Designing a minibinder against an ASCH domain-containing protein

The target is an ASCH domain-containing protein from unclassified Caudoviricetes.

Target sequence: MLYNFKAQFVPAIRSGDKRQTIRAPRKSRHVRPGETVHIYTGPRFQPKKVGEAPCIEVVTIQLNLNDRTIQAHTEDESGAVLQVWTRCGAIEGQHPDRLAQADGFKDWEEMRSWFAQTHGPAGEFRGVLIKWDYGRFYPA

Starting binder sequence: FNSNQNFTPEQERIAEEITFAFIESASEADQRRFARFLREEDPTMKDAMEYLVDWLERNDSGVSEELFREARRMIAQL

This is the structural model for those sequences.
Amino acid sequence: MLYNFKAQFVPAIRSGDKRQTIRAPRKSRHVRPGETVHIYTGPRFQPKKVGEAPCIEVVTIQLNLNDRTIQAHTEDESGAVLQVWTRCGAIEGQHPDRLAQADGFKDWEEMRSWFAQTHGPAGEFRGVLIKWDYGRFYPA
Amino acid sequence: FNSNQNFTPEQERIAEEITFAFIESASEADQRRFARFLREEDPTMKDAMEYLVDWLERNDSGVSEELFREARRMIAQL
Repeated sequence: MLYNFKAQFVPAIRSGDKRQTIRAPRKSRHVRPGETVHIYTGPRFQPKKVGEAPCIEVVTIQLNLNDRTIQAHTEDESGAVLQVWTRCGAIEGQHPDRLAQADGFKDWEEMRSWFAQTHGPAGEFRGVLIKWDYGRFYPA
Repeated sequence: FNSNQNFTPEQERIAEEITFAFIESASEADQRRFARFLREEDPTMKDAMEYLVDWLERNDSGVSEELFREARRMIAQL
């Protein structure tokens, strides 16, 4: 499966500081564990390959961009929920900031601002979290 | 070719899905031909989308009918 990234994320992808992406639903299916994540960057119609790595995890994720909450789960092949979720408790700021940092942002606030600019001013985002194995990252 | 036209989030999604369907289906020769078209013919965004959608339809690329309808609707609006 092929994914395009804004240029700002490419240095962190190459260094391994970014090993995941959060994506909206789309008509084409998303990558599955064991399949290859093909990483591209560049303007519309002219993507250039950055590299590739095996997918290790895909989870359904729901972000509440107004209150720093995160919910995540996996599904079986029939669409039944294999429940896995995380909500930050008394140390809520550490978990959302860690998610944001893993996704290539400084902290949650930077990620929230970027999502608002990129996906519109929605208070809630639903999609998938895709993680790849940087240990097997093959640069283009 | 100037790709800086503002697209809505939905238009960005459609353009990305169409472009990547092309990359997955097309040979390197076909990909180079498209790149040459963009460089030498200076097409509009509409022309670039039409090129890719027309190619995908001709080549039985496995793209869903719903994505083709969305892409054609987008082209008509550009």

All structures and outcomes here come from comparing computed models, and none is measured.

Step 1. In the binder's first helix, E12 forms a salt bridge with target R44, and F20 rests against target L2, Y3, N4, Y40 and P47. What do the swaps E12R and F20Y do to the starting design, our first reference?

Prediction: The modelled interface deteriorates sharply, leaving no reliable pose, and the reference stays. Arginine probably repels target R44, and tyrosine's hydroxyl may fit poorly, but the two effects cannot be separated.

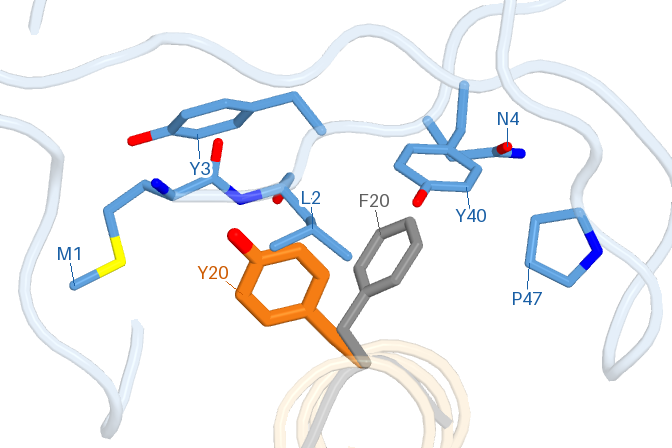
F20Y overlaid on the reference pose near target L2, Y3, N4, Y40 and P47, with the old side chain gray, the new one orange and target residues blue. The close-ups each come from a single predicted structure, whose polar contacts are dashed; some don't hold up in repeat predictions, and the text doesn't count them.

Step 2. Binder E16 grazes target N4 and R23, while E17 lies against target R26 and hydrogen-bonds to S28, including its backbone. What follows from E16D with E17H?

Prediction: A large predicted loss, with no trustworthy placement of the binder. Aspartate shortens the reach at 16, and histidine removes an acid beside a basic target loop. Either could be responsible.

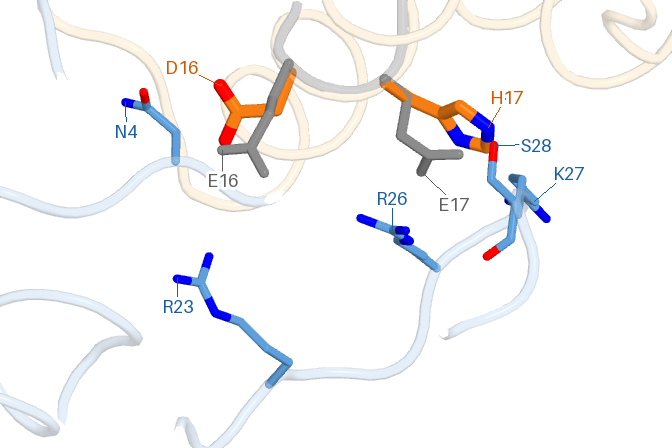
E16D and E17H overlaid on the reference pose near target N4, R23, R26, K27 and S28.

Step 3. Binder E16 lies near target N4 and R23, and A48, in the third helix, touches target F45. How does the design respond to E16R and A48F?

Prediction: Predicted affinity falls steeply, and the pose becomes uncertain. A positive charge near target R23 may be unwelcome, and a phenyl ring at 48 could fill space that target F45 needs.

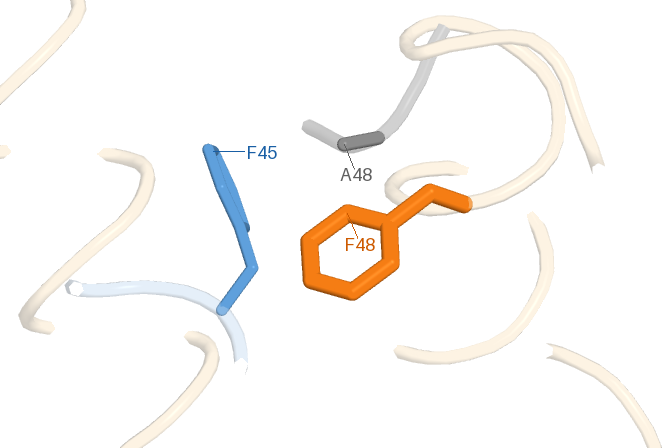
A48F beside target F45.

Step 4. Binder M45, in the third helix, presses on target F45, whereas S64, in a loop, has no lasting target contact. What happens with M45A and S64L?

Prediction: The modelled interface improves, and this becomes the reference. A45 only brushes target F45, and L64 brushes target K27. Binder A15 takes over from E12 in packing against target R44, and E70 reaches target K27. The long methionine appears dispensable, though neither swap can be credited alone.

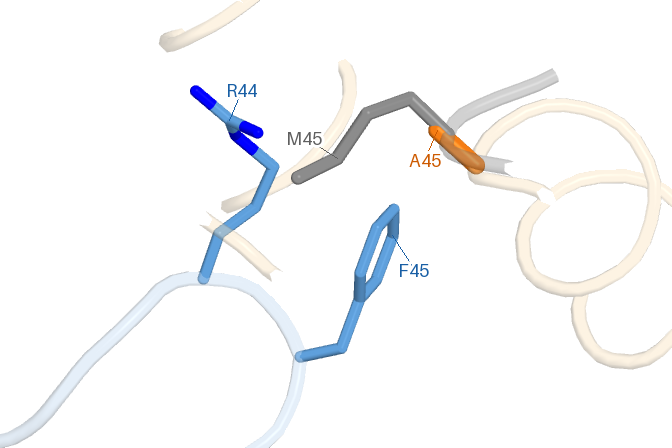
M45A near target R44 and F45.

Step 5. In the binder's second helix, F34 contacts target F45 and L38 contacts target Q46. What is the effect of F34N with L38M?

Prediction: Predicted affinity is essentially unchanged, so the reference stays. The binder shifts: N34 and T19 hydrogen-bond to the backbone of target F45, and M38 lies against that residue. Meanwhile binder E17 loses its bonds to target S28, and F20 leaves target L2. The gains and losses plausibly cancel.

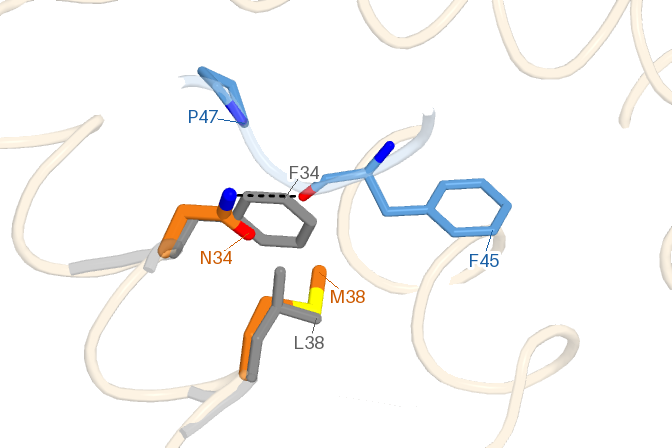
F34N and L38M near target F45 and P47, with the old binder overlaid on the new pose.

Step 6. Binder E24, in the first helix, touches target L2, while M74, in the fourth, makes no consistent target contact. How do E24R and M74L fare?

Prediction: A predicted gain, and both swaps are carried forward. Neither new side chain holds a steady contact in this model, although binder E17 now also lies against target K27. The effect may be indirect, since the contacts do little to explain it.

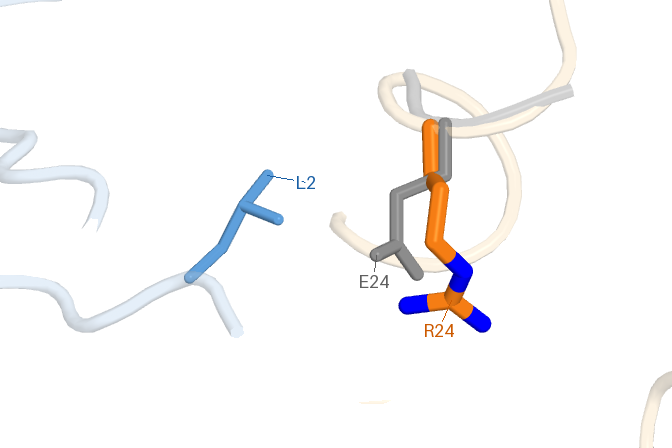
E24R near target L2.

Step 7. Binder T19 sits against target F45 and P47, and E70, in the fourth helix, against target K27. What comes of T19F and E70Y?

Prediction: The modelled interface deteriorates badly, and no dependable pose emerges. Phenylalanine may be too large for the threonine's place, while tyrosine removes a negative charge near the target lysine. The reference stays.

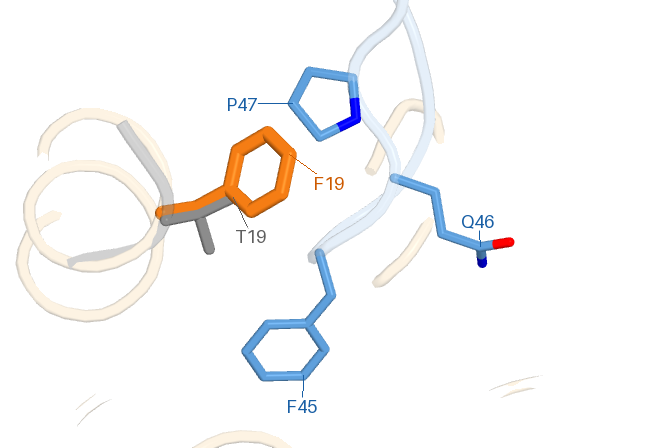
T19F overlaid on the reference pose near target F45, Q46 and P47.

Step 8. Binder E17 lies along target R26 and K27, hydrogen-bonding to the K27 and S28 backbone and to the S28 side chain. Binder A45 just reaches target F45. What do E17D and A45L do?

Prediction: Predicted affinity falls, and the pair is dropped. D17 holds no steady contact, and the binder's R13 and E70 leave target R26 and K27, respectively. L45 does pack against target F45, and binder E66 forms a salt bridge with target K27. Aspartate keeps the charge but is one carbon shorter, which suggests that reach matters at 17.

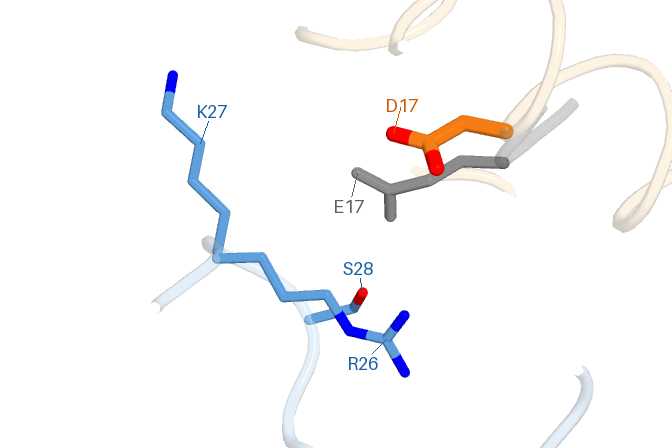
E17D beside target R26, K27 and S28.

Step 9. Binder E17 engages the target's R26–S28 loop, and F20 covers the patch around target L2, Y40 and P47. What is the result of E17Y with F20W?

Prediction: A large predicted loss, with the binder's position unresolved. Tyrosine cannot reproduce a carboxylate's charge and hydrogen bonding, and tryptophan may overfill the patch. Either could suffice.

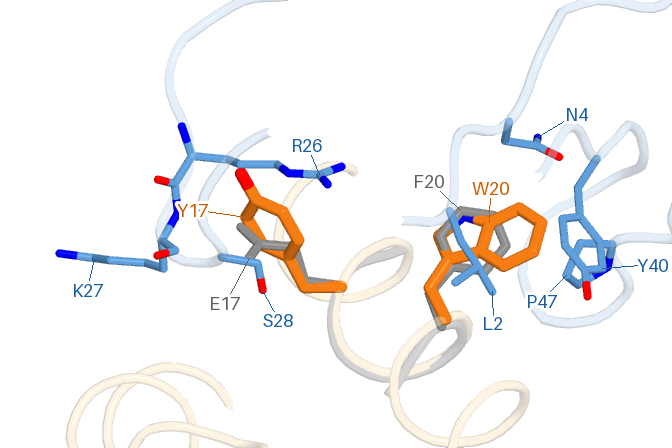
E17Y and F20W overlaid on the reference pose near target L2, N4, R26, K27, S28, Y40 and P47.

Step 10. In the binder's fourth helix, L67 skims target S28 and E70 contacts target K27. How does the interface respond to L67H and E70W?

Prediction: The modelled interface deteriorates, and the reference stays. W70 still lies against target K27, and H67 grazes it, but binder R13 and E17 both stop packing on target R26. A ring may be a poor substitute for an acid here, although the histidine could also contribute.

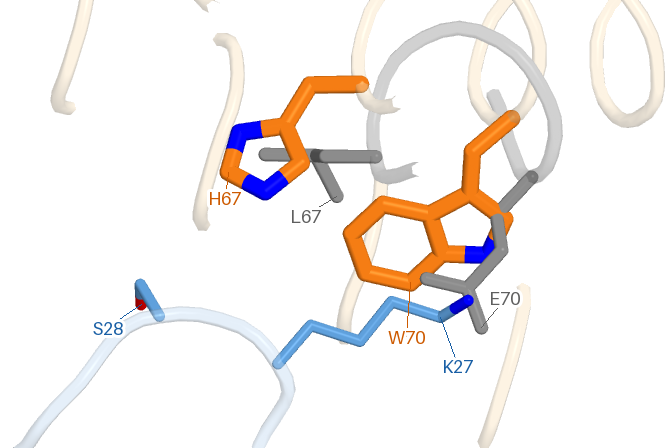
L67H and E70W near target K27 and S28.

Step 11. Binder E17 hydrogen-bonds to the target's R26–S28 loop, and M49, in the third helix, touches target F45. What follows from E17K and M49P?

Prediction: Predicted affinity falls sharply, and the model finds no convincing pose. Lysine brings a positive charge to an already basic loop, and proline probably distorts the helix that supports target F45.

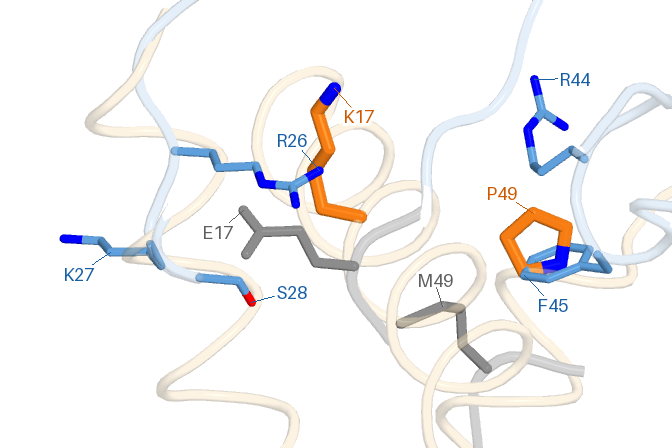
E17K and M49P overlaid on the reference pose near target R26, K27, S28, R44 and F45.

Step 12. Binder R13, in the first helix, lies against target R26, and F20 spans target L2, Y3, N4, Y40 and P47. What happens with R13E and F20L?

Prediction: Predicted affinity rises, making this the reference. E13 lightly touches target P25 and R26, and L20 retains target L2, Y3 and P47. Binder P9 reaches target T118, while E66 gains a salt bridge and L67 a contact with target K27. Relief of repulsion between two arginines is a plausible cause, and leucine seems large enough for the patch.

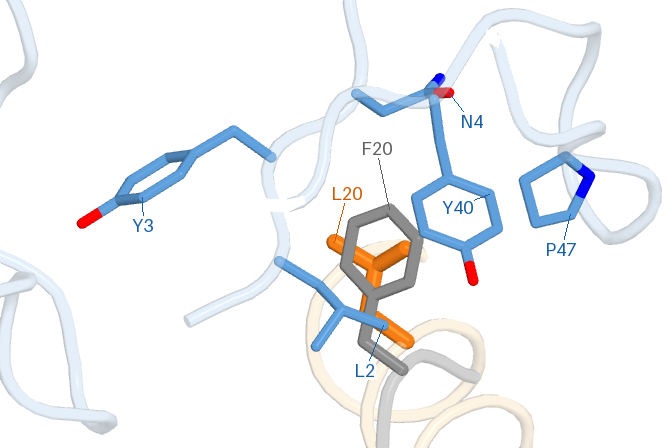
F20L near target L2, Y3, N4, Y40 and P47.

Step 13. Binder E16 now rests against target N4, and L38 against target Q46. What is the effect of E16L with L38V?

Prediction: A large predicted loss. The pose shifts as L16 spreads over target L2, N4, Y40 and P47, and V38 keeps only a faint contact with target Q46. Binder F1 leaves target F45, and E17 stops packing on target R26. Leucine may draw the helix out of position, so its extra contacts need not mean a better fit.

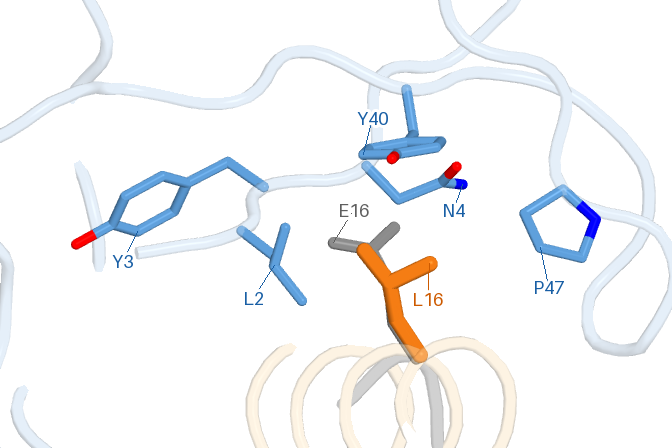
E16L near target L2, Y3, N4, Y40 and P47, with the old binder overlaid on the new pose.

Step 14. Binder Q5, in the opening loop, makes a backbone hydrogen bond with target R44, and L20 contacts target L2, Y3 and P47. How do Q5H and L20N fare?

Prediction: The modelled interface deteriorates. H5 only skims target R44, and binder S3 loses its hydrogen bond there too. N20 keeps target L2 and hydrogen-bonds to N4, but gives up Y3 and P47. Binder R24, which touches target L2 in the reference, lets go. One new polar bond probably cannot repay these losses.

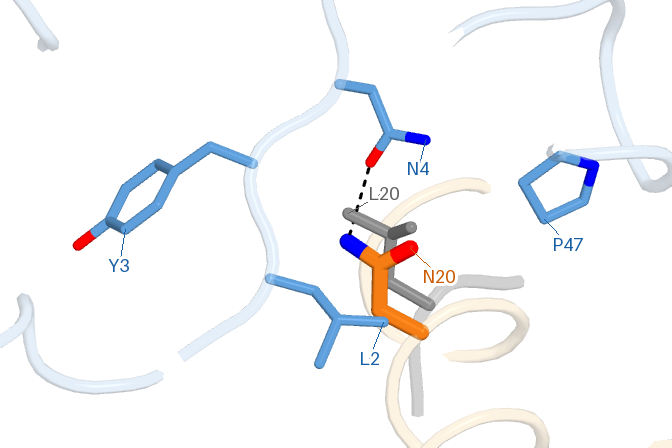
L20N near target L2, Y3, N4 and P47.

Step 15. Binder L20 sits on target L2, Y3 and P47, and A45 is at the edge of target F45. What do L20F and A45S do?

Prediction: Predicted affinity holds about level, and the reference stays. F20 regains target N4 and Y40, S45 brushes target R44 and F45, and binder P9 leaves target T118. Leucine and phenylalanine both seem acceptable at 20. This hints that R13E drove the gain in step 12, though the accompanying serine prevents a clean comparison.

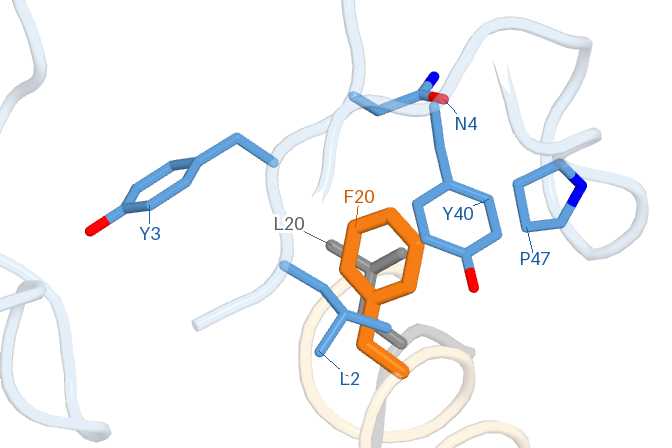
L20F near target L2, Y3, N4, Y40 and P47.

Step 16. Binder A15, in the first helix, contacts target R44, and F34 contacts target F45. What comes of A15L with F34Y?

Prediction: Predicted affinity falls a long way. L15 touches target R44 and F45, and Y34 hydrogen-bonds to the F45 backbone, while binder L20 loses target P47 and P9 loses target T118. Added bulk around target F45 may disturb the fit. Asparagine at 34 made a similar bond without an overall penalty, so that bond alone is an unlikely cause.

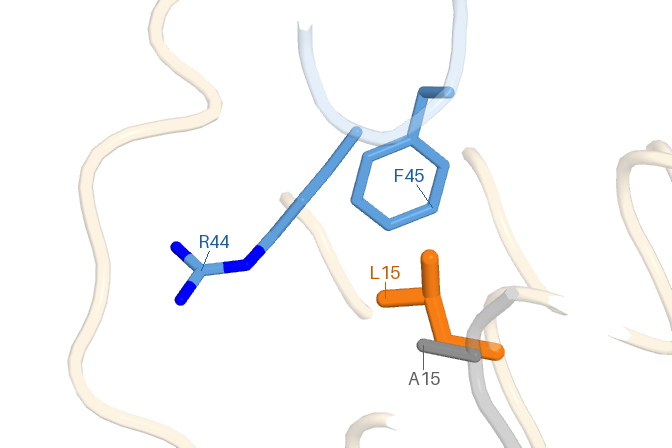
A15L beside target R44 and F45.

Step 17. Binder E12 forms a salt bridge with target R44, and E66, in the fourth helix, forms another with target K27. What is the result of E12R and E66L?

Prediction: The modelled interface deteriorates severely, and no reliable pose remains. Both acids are gone, and R12 probably repels target R44. This echoes step 1, although E12R is never tested alone.

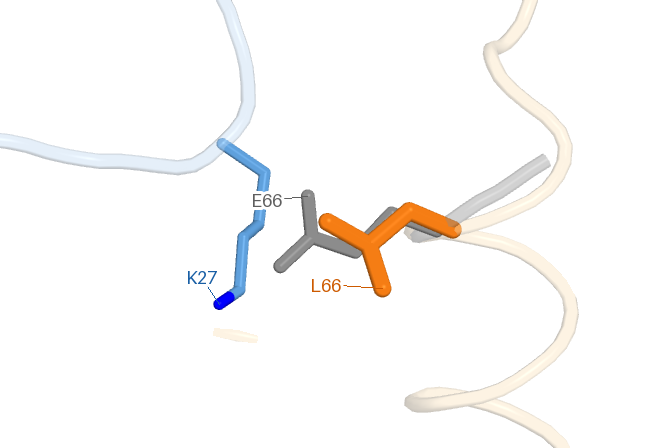
E66L overlaid on the reference pose near target K27.

The best design is the reference from step 12, which carries R13E, F20L, E24R, M45A, S64L and M74L. Its interface is confidently modelled and represents a large predicted gain over the start.

Final binder sequence: FNSNQNFTPEQEEIAEEITLAFIRSASEADQRRFARFLREEDPTAKDAMEYLVDWLERNDSGVLEELFREARRLIAQL

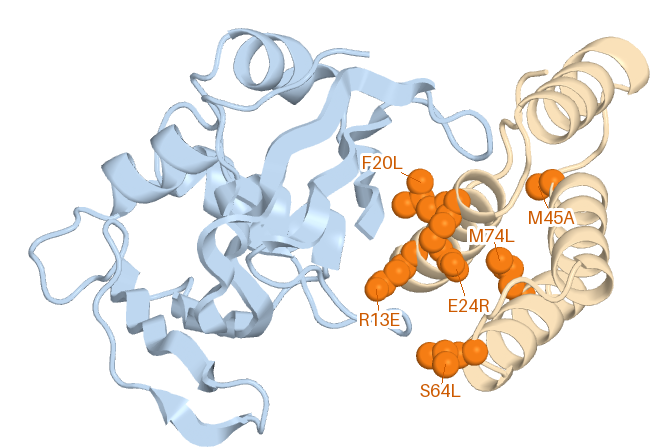
The final complex, with the target pale blue, the binder pale orange and the side chains that differ from the start shown as orange spheres.

What does this target want from a binder? Because the swaps come in pairs, each preference is an inference, but the predictions favor acids facing its basic loops. Binder E12 pairs with target R44, which S3 and Q5 also hold through hydrogen bonds. Binder E17 has the length and charge to engage target R26–S28, and E66 and E70 attend target K27. Glutamate also appears preferable at binder positions 13 and 16.

The predictions also favor closely fitted, mostly nonpolar surroundings for target F45, supplied by binder F1, T19, F34, A48, M49 and L52, with small side chains at 15 and 45. Leucine or phenylalanine at binder position 20, alongside I23, suits the patch around target L2, Y3 and P47.

They disfavor positive charges at binder positions 12, 16 and 17, a shortened acid at 16 or 17, and extra bulk at 15, 19 and 48. Tyrosine, tryptophan or asparagine at 20, aromatic rings at 70 and proline in the third helix likewise appear only in designs with a predicted loss.